The target was a DUF3077 domain-containing protein from unclassified Candidatus Accumulibacter, with the sequence: MTTTATSFNYPSAAAPVYSIAEGASLGDLSDMLSARLAHLDAILAMTHGEAGEAFRTFRSDTQDTYLWGCRQLATECRELFEQVAARASHGTK

The starting design was a 65-residue minibinder: SPIPLKPMAIILRGIAEALIQRGYSKEGESFDYLRSEFRFIIREAREEGDEETEEIAREALELVE

Predicted structure:
Amino acid sequence: MTTTATSFNYPSAAAPVYSIAEGASLGDLSDMLSARLAHLDAILAMTHGEAGEAFRTFRSDTQDTYLWGCRQLATECRELFEQVAARASHGTK
Amino acid sequence: SPIPLKPMAIILRGIAEALIQRGYSKEGESFDYLRSEFRFIIREAREEGDEETEEIAREALELVE
Repeated sequence: MTTTATSFNYPSAAAPVYSIAEGASLGDLSDMLSARLAHLDAILAMTHGEAGEAFRTFRSDTQDTYLWGCRQLATECRELFEQVAARASHGTK
Repeated sequence: SPIPLKPMAIILRGIAEALIQRGYSKEGESFDYLRSEFRFIIREAREEGDEETEEIAREALELVE
């Protein structure tokens, strides 16, 4: 199997590991999640509407690469949400 | 970072160029998103030491400012 001149490394590792201080408040985690959702919204906005018309002129593999990046960010959002939910459910301060 | 910063910067620059060529206002919502994302990519590329991606995103930001 040969891959030449066409690829960049797709992330194959687990979602990005972010260091969350053990003292981070529920509010801090919620703020981190909100910021990540705003970024996800922005990059998805480029795939529809007027920007989406331009986006759809790229090659299929280029579009797939971009959507893979969006998916990685969504995974980060899900992981942050799980941390928020776990902290809220246990009443942890 | 699992986010593919260089390909995303290149694609976003292409979108920015297409919108400019089509005459869309830089005060429009799409350009607000583009500026925000180029600033994000600049910060991430700098943290990774990825000078090529950082330069691409900085030049693209100039197009949309």

The site lay on a largely helical face of the target. Its hydrophobic centre included Ala42, Ile43, Met46, Phe55, Phe58 and Tyr66, bordered by Arg36, His39, Glu50, Glu53, Gln72 and Glu76. The binder covered it with two helices and an N-terminal loop. All structures and verdicts on binding described here came from computation, with no experiment behind them. Each mutant was built from and compared with the incumbent, the best design up to that point.

The first mutant was P2K/I11A/S30I. Binder Pro2 had grazed target Pro11, Gln72 and Glu76, Ile11 had rested against target Phe58, Thr62 and Tyr66, and Ser30 had hydrogen-bonded to target Glu50. The combination was expected to hurt, and no reliable binding pose emerged. Alanine probably left the aromatic patch underfilled, while isoleucine lacked serine's hydrogen-bonding hydroxyl.

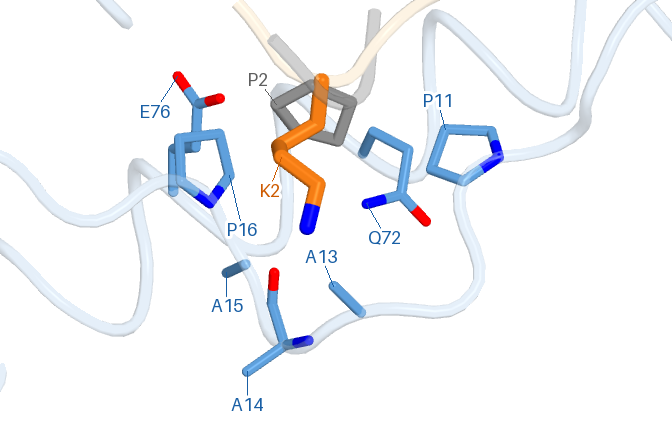
P2K is overlaid on the incumbent's pose near target Pro11, Gln72 and Glu76, with the old side chain gray, the new one orange and target residues blue. The close-ups each come from a single predicted structure, whose polar contacts are dashed; the discussion ignores those that don't recur across predictions.

In M8K/Y33V/F40H, the swaps fell on binder Met8, which lay against target Ile43 and Tyr66, Tyr33, which covered target Ala42, Ala45 and Met46, and Phe40, which met target His39. These were expected to hurt. The mutant could not be placed with confidence, perhaps because lysine brought a charge into hydrophobic surroundings.

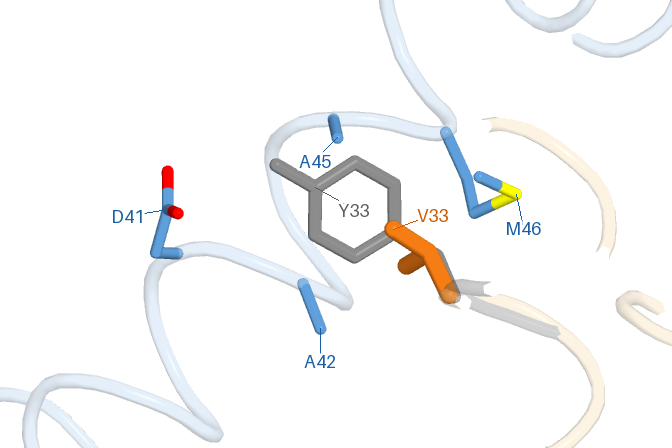
Y33V is superimposed on the incumbent's pose beside target Asp41, Ala42, Ala45 and Met46.

I11S/L12F/E37Q altered binder Ile11 on the aromatic patch, Leu12 against target Met46 and Tyr66, and Glu37, which hydrogen-bonded to target His39. The expectation was that this would hurt. No dependable contacts could be read, but a small polar residue next to a bulky ring may have spoiled the first helix's fit.

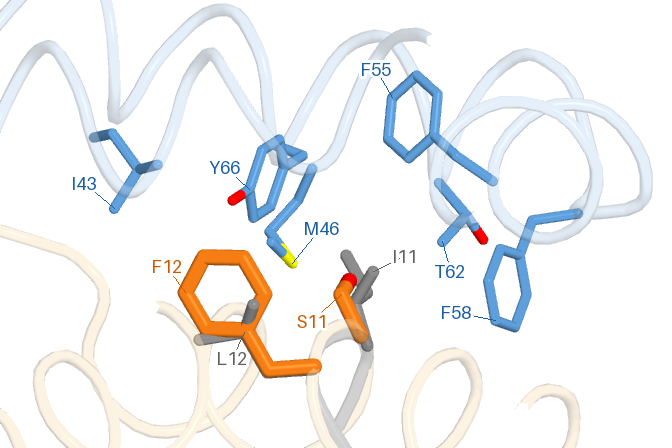
I11S and L12F are overlaid on the incumbent's pose among target Ile43, Met46, Phe58 and Tyr66.

The mutant I15V/S30F/Y33F changed binder Ile15, nestled among target Met46, Ala51, Phe55 and Phe58, along with Ser30 at target Glu50 and Tyr33 over target Ala42, Ala45 and Met46. It was expected to hurt badly, and its pose was uncertain. Two swaps were conservative, casting suspicion on the large ring replacing Ser30, although even one carbon lost from Ile15 could have mattered.

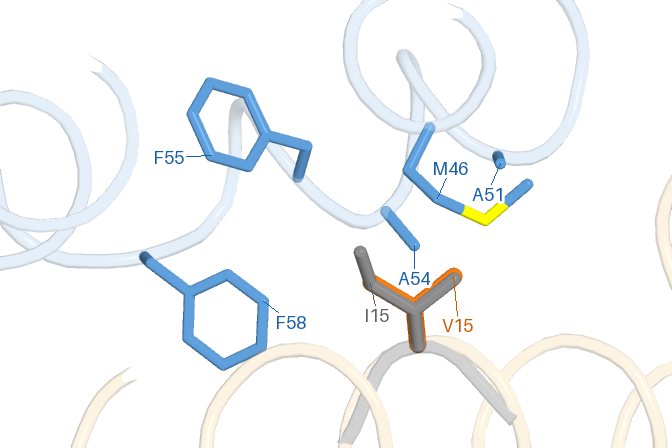
I15V is laid onto the incumbent's pose among target Met46, Ala51, Phe55 and Phe58.

With A18E/R22Q/E37S, the binder exchanged Ala18, which grazed target Ala54, Arg22, which formed a salt bridge with target Glu53, and Glu37, which lay against target Ala42 and Ile43 while bonding to His39. This was expected to help greatly, and the mutant became the incumbent. Glu18 now leaned on target Ala54, Gln22 made no lasting contact, and Ser37 only brushed target Ala42 and Ile43. Binder Met8 gained target Gly69, and Ile15 traded target Phe58 for Ala54. The salt bridge and hydrogen bond thus appeared dispensable. Removing a carboxylate from a nonpolar surface may have lowered the cost of shedding water, though no swap was tested alone.

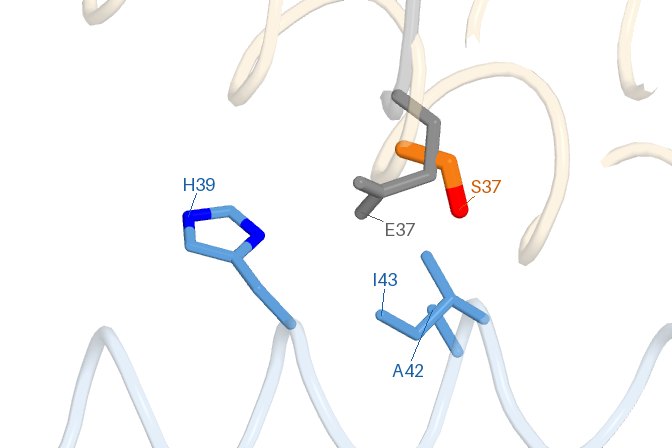
E37S is shown beside target His39, Ala42 and Ile43.

On that background, P2L/P4N/Y33A replaced binder Pro2 at target Gln72, Pro4 at target Thr65, Trp68 and Gly69, and Tyr33 at target Ala42, Ala45 and Met46. The set was expected to help and was carried forward. The Leu2 backbone hydrogen-bonded to target Gln72, which Asn4 grazed, while Ala33 retained only target Ala42. Binder Ile11, Leu12 and Ile15 gained target Thr65, Ile43 and Phe58 respectively, whereas binder Pro7, Met8 and Ile15 loosened from target Thr65, Gly69 and Ala54. Losing two prolines and a large ring possibly let the binder settle more closely onto the hydrophobic centre.

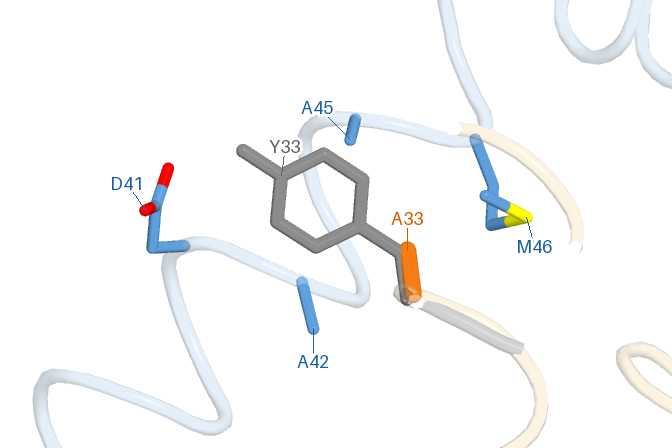
Y33A appears with target Asp41, Ala42, Ala45 and Met46.

E18K/L34N/F40M involved binder Glu18 at target Ala54, Leu34 at target Met46, and Phe40, now spanning target Ala35, Arg36 and His39. It was expected to hurt considerably. Lys18 added target Phe58 and a hydrogen bond to target Thr57, but Asn34 set a polar amide against target Met46, and Met40 lost target Ala35. Binder Ser30 also parted from target Glu50, and Leu12 from target Ile43. These losses plausibly outweighed the lysine's new contacts.

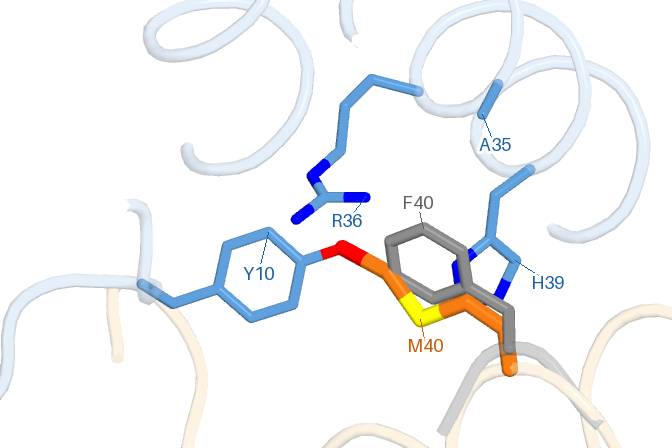
F40M is drawn with target Tyr10, Ala35, Arg36 and His39.

Next, Y24L/S37E/F40R changed binder Tyr24, a loop residue resting on target Glu50, Ser37, lightly touching target His39, Ala42 and Ile43, and Phe40 on the target's Ala35, Arg36 and His39. The swaps were expected to hurt severely and left no trustworthy pose. The returning glutamate may have restored a burial penalty, and arginine may have been repelled by target Arg36.

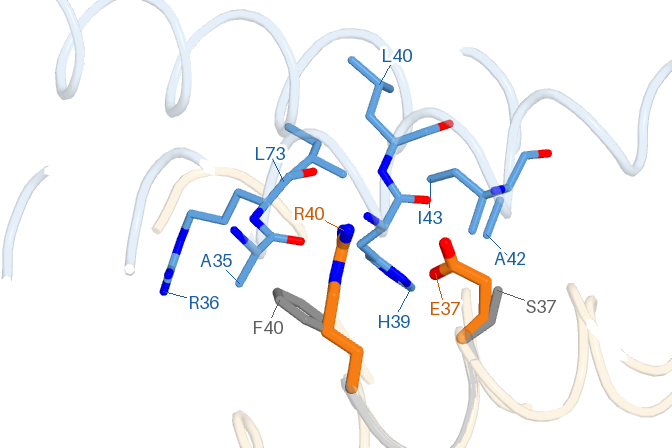
F40R and S37E are overlaid on the incumbent's pose near target Arg36, His39, Ala42 and Ile43.

M8A/L19V/Y24Q acted on binder Met8 at target Ile43 and Tyr66, Leu19 at target Glu50 and Ala51, and Tyr24 at target Glu50. This mutant was expected to hurt a great deal, and its placement was unresolved. All three side chains became smaller, which likely stripped packing from both ends of the first helix.

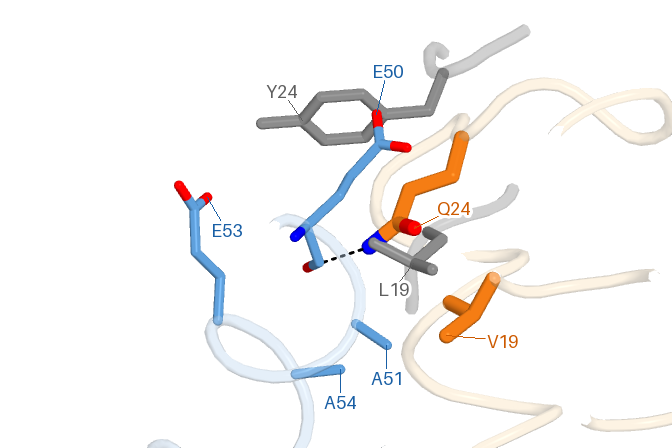
L19V and Y24Q are shown near target Glu50, Ala51, Glu53 and Ala54.

Before the swaps L2Y/L12R/A33M, binder Leu2 bonded through its backbone to target Gln72, Leu12 sat against target Ile43 and Tyr66, and Ala33 touched target Ala42. Replacing them was expected to hurt substantially. With no credible pose to inspect, the likeliest explanation was chemical: Arg12 would carry a charge into the hydrophobic centre.

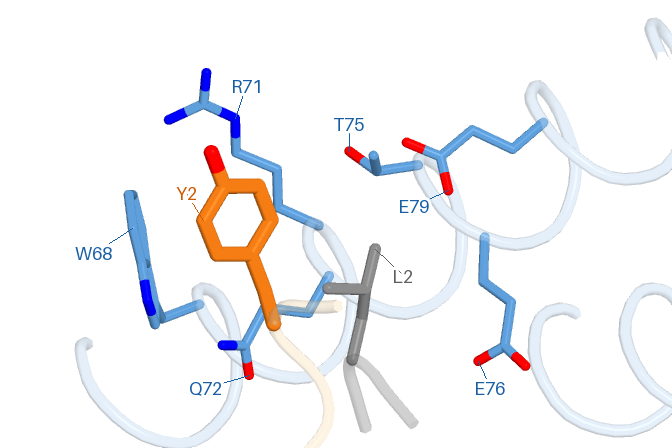
L2Y is superimposed on the incumbent's pose near target Trp68, Gln72 and Glu76.

A33Q/L34F/F40M was confined to the binder's second helix, where Ala33 met target Ala42, Leu34 met target Met46, and Phe40 covered target Ala35, Arg36 and His39. It was expected to hurt markedly, and the binding geometry was uncertain. Larger residues at 33 and 34 may have pushed the helix away, while methionine lacked the flat surface of Phe40.

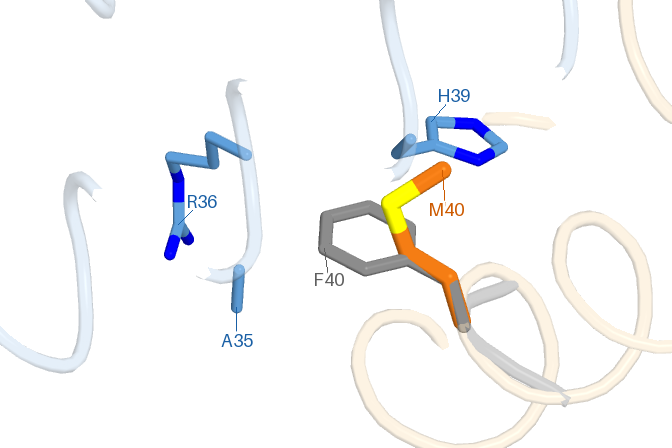
F40M is laid onto the incumbent's pose beside target Ala35, Arg36 and His39.

P7M/S30A/L34V replaced binder Pro7, which skimmed target Thr65, Ser30, the hydrogen-bond partner of target Glu50, and Leu34 on target Met46. Together these were expected to hurt greatly. No firm pose resulted, but alanine could not supply the hydroxyl, and valine, shorter and less comfortable in a helix, may have covered target Met46 poorly.

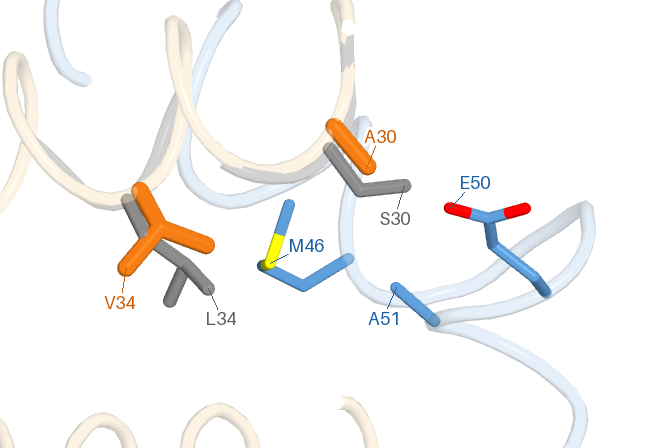
S30A and L34V are overlaid on the incumbent's pose by target Met46, Glu50 and Ala51.

In I11Y/Y24H/A33Q, the affected binder residues were Ile11, against target Phe58, Thr62, Thr65 and Tyr66, Tyr24 on target Glu50, and Ala33 on target Ala42. The change was expected to hurt badly. Tyr11 lost target Phe58, His24 kept target Glu50, and Gln33 added target Met46. Among other shifts, binder Ser37 gained a hydrogen bond to target His39, while Ile15 and Ser30 lost packing against target Ala51 and Glu50 respectively. The added contacts may have masked a poorer central fit, though the contacts alone did not explain so large a decline.

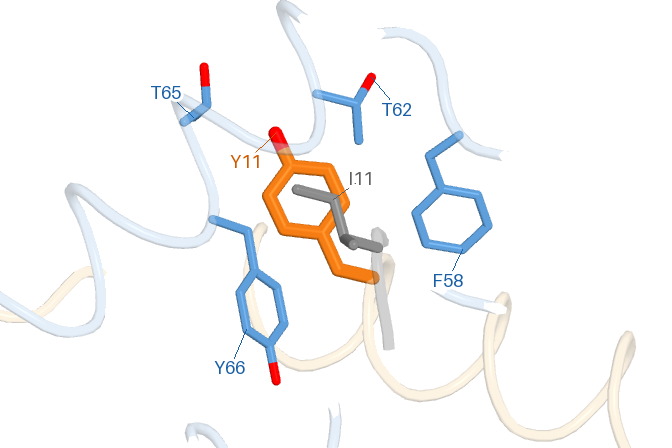
I11Y is shown among target Phe58, Thr62, Thr65 and Tyr66.

L2Y/L12S/E18D exchanged binder Leu2 at target Gln72, Leu12 at target Ile43 and Tyr66, and Glu18 at target Ala54. It was expected to hurt severely. Tyr2 lost the backbone hydrogen bond and merely brushed target Arg36, Ser12 scarcely reached target Tyr66, and Asp18 stayed on target Ala54. Binder Ile11 also left target Thr65, and Ser30 released target Glu50. A gap at position 12 and a displaced N-terminal loop were both plausible causes.

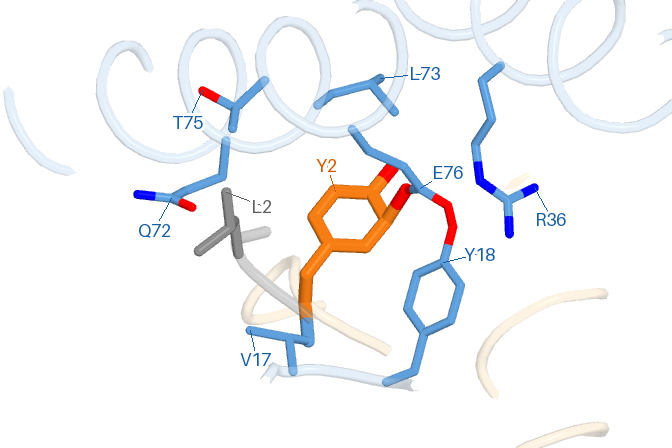
L2Y is drawn with target Val17, Tyr18, Arg36, Gln72 and Glu76.

A33Y/S37E/F40R concerned binder Ala33 and Ser37, both near target Ala42, and Phe40 on target Ala35, Arg36 and His39. The trio was expected to hurt considerably and yielded no reliable pose. Restoring two starting residues probably returned bulk and charge to a close-fitting surface, although their effect could not be separated from that of Arg40.

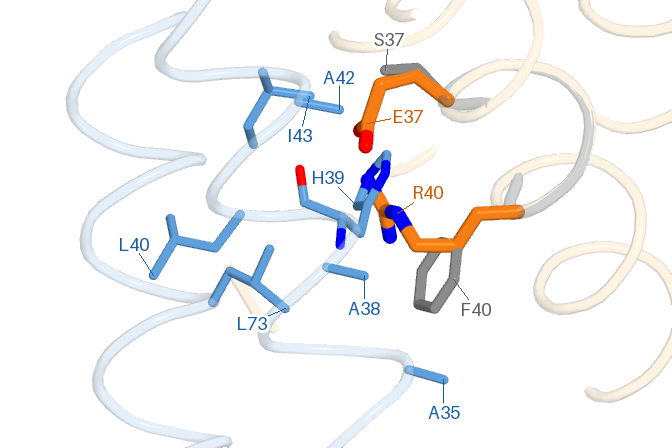
F40R and S37E are superimposed on the incumbent's pose near target Ala35, His39, Ala42 and Ile43.

The mutant I3K/I11K/Y24P altered binder Ile3, which lay on target Leu73 and Glu76, Ile11 on the aromatic patch, and Tyr24 on target Glu50. It was expected to hurt a great deal, and its contacts could not be assigned. Burying Lys11 was probably costly, and proline may have distorted the loop between the helices.

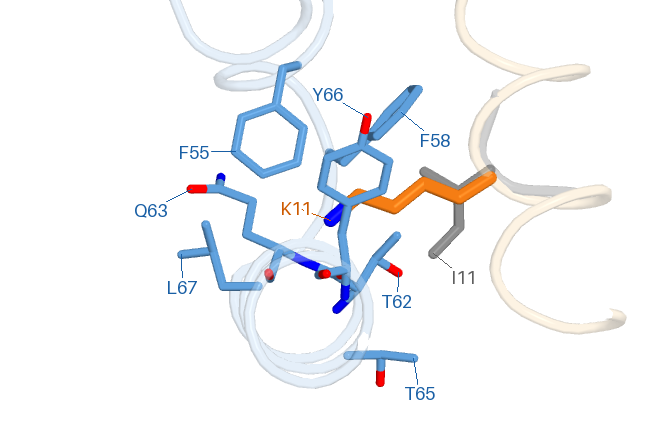
I11K is overlaid on the incumbent's pose among target Phe55, Phe58, Thr62 and Tyr66.

S30I/A33F/F40R changed binder Ser30, bonded to target Glu50, Ala33 on target Ala42, and Phe40 over target Ala35, Arg36 and His39. These swaps were expected to hurt greatly, with no convincing pose. A lost hydrogen bond, crowding and charge repulsion could each have contributed.

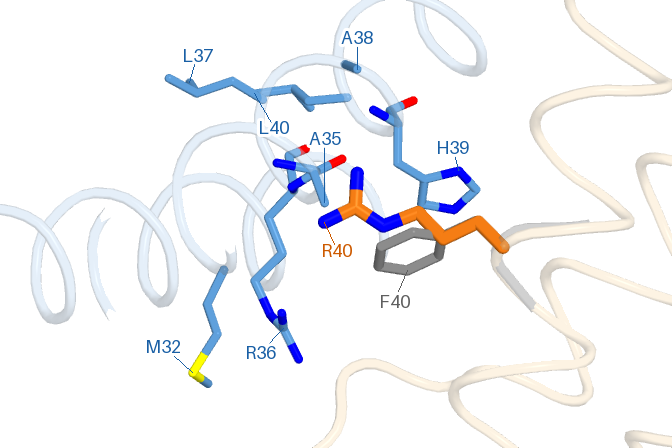
F40R is laid onto the incumbent's pose beside target Met32, Ala35, Arg36 and His39.

The best design overall carried P2L/P4N/A18E/R22Q/Y33A/E37S, had a confidently modelled interface, and was predicted to bind far better than the start: SLINLKPMAIILRGIAEELIQQGYSKEGESFDALRSSFRFIIREAREEGDEETEEIAREALELVE

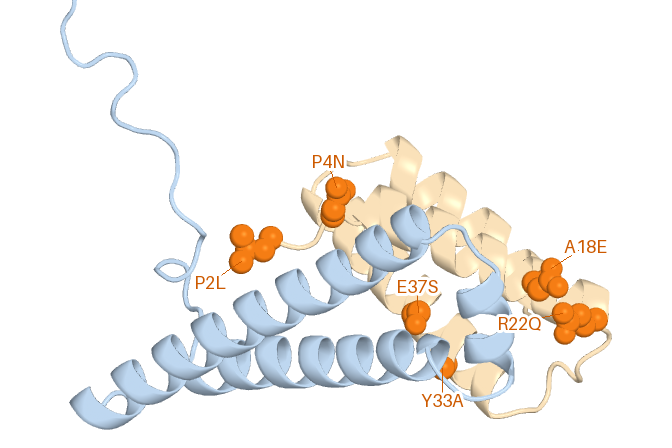
The final complex shows the target in pale blue and the binder in pale orange, with side chains that differ from the start as orange spheres.

For this target, the predictions favored a first helix presenting nonpolar, non-aromatic side chains: binder Met8 and Leu12 on target Ile43 and Tyr66, Ile11 between target Phe58 and Tyr66, Ile15 against target Met46, Phe55 and Phe58, and Leu19 by target Ala51. On the second helix they favored a hydroxyl at 30 for target Glu50, small residues at 33 and 37 opposite target Ala42, leucine at 34 on target Met46, and phenylalanine at 40 across target Ala35, Arg36 and His39. At the margins, binder Tyr24 covered target Glu50, Glu44 formed a salt bridge with target Arg36, and the N-terminal residues engaged target Gln72, Leu73 and Glu76.

Because swaps always came in groups, these positional preferences remained inferences. The predictions disfavored combinations that put charged or small residues at binder positions 8, 11 or 12, removed the Ser30 hydroxyl, enlarged Ala33, or replaced Leu34 or Phe40. Overall, they appeared to reward a close hydrophobic fit more than additional polar contacts at the rim.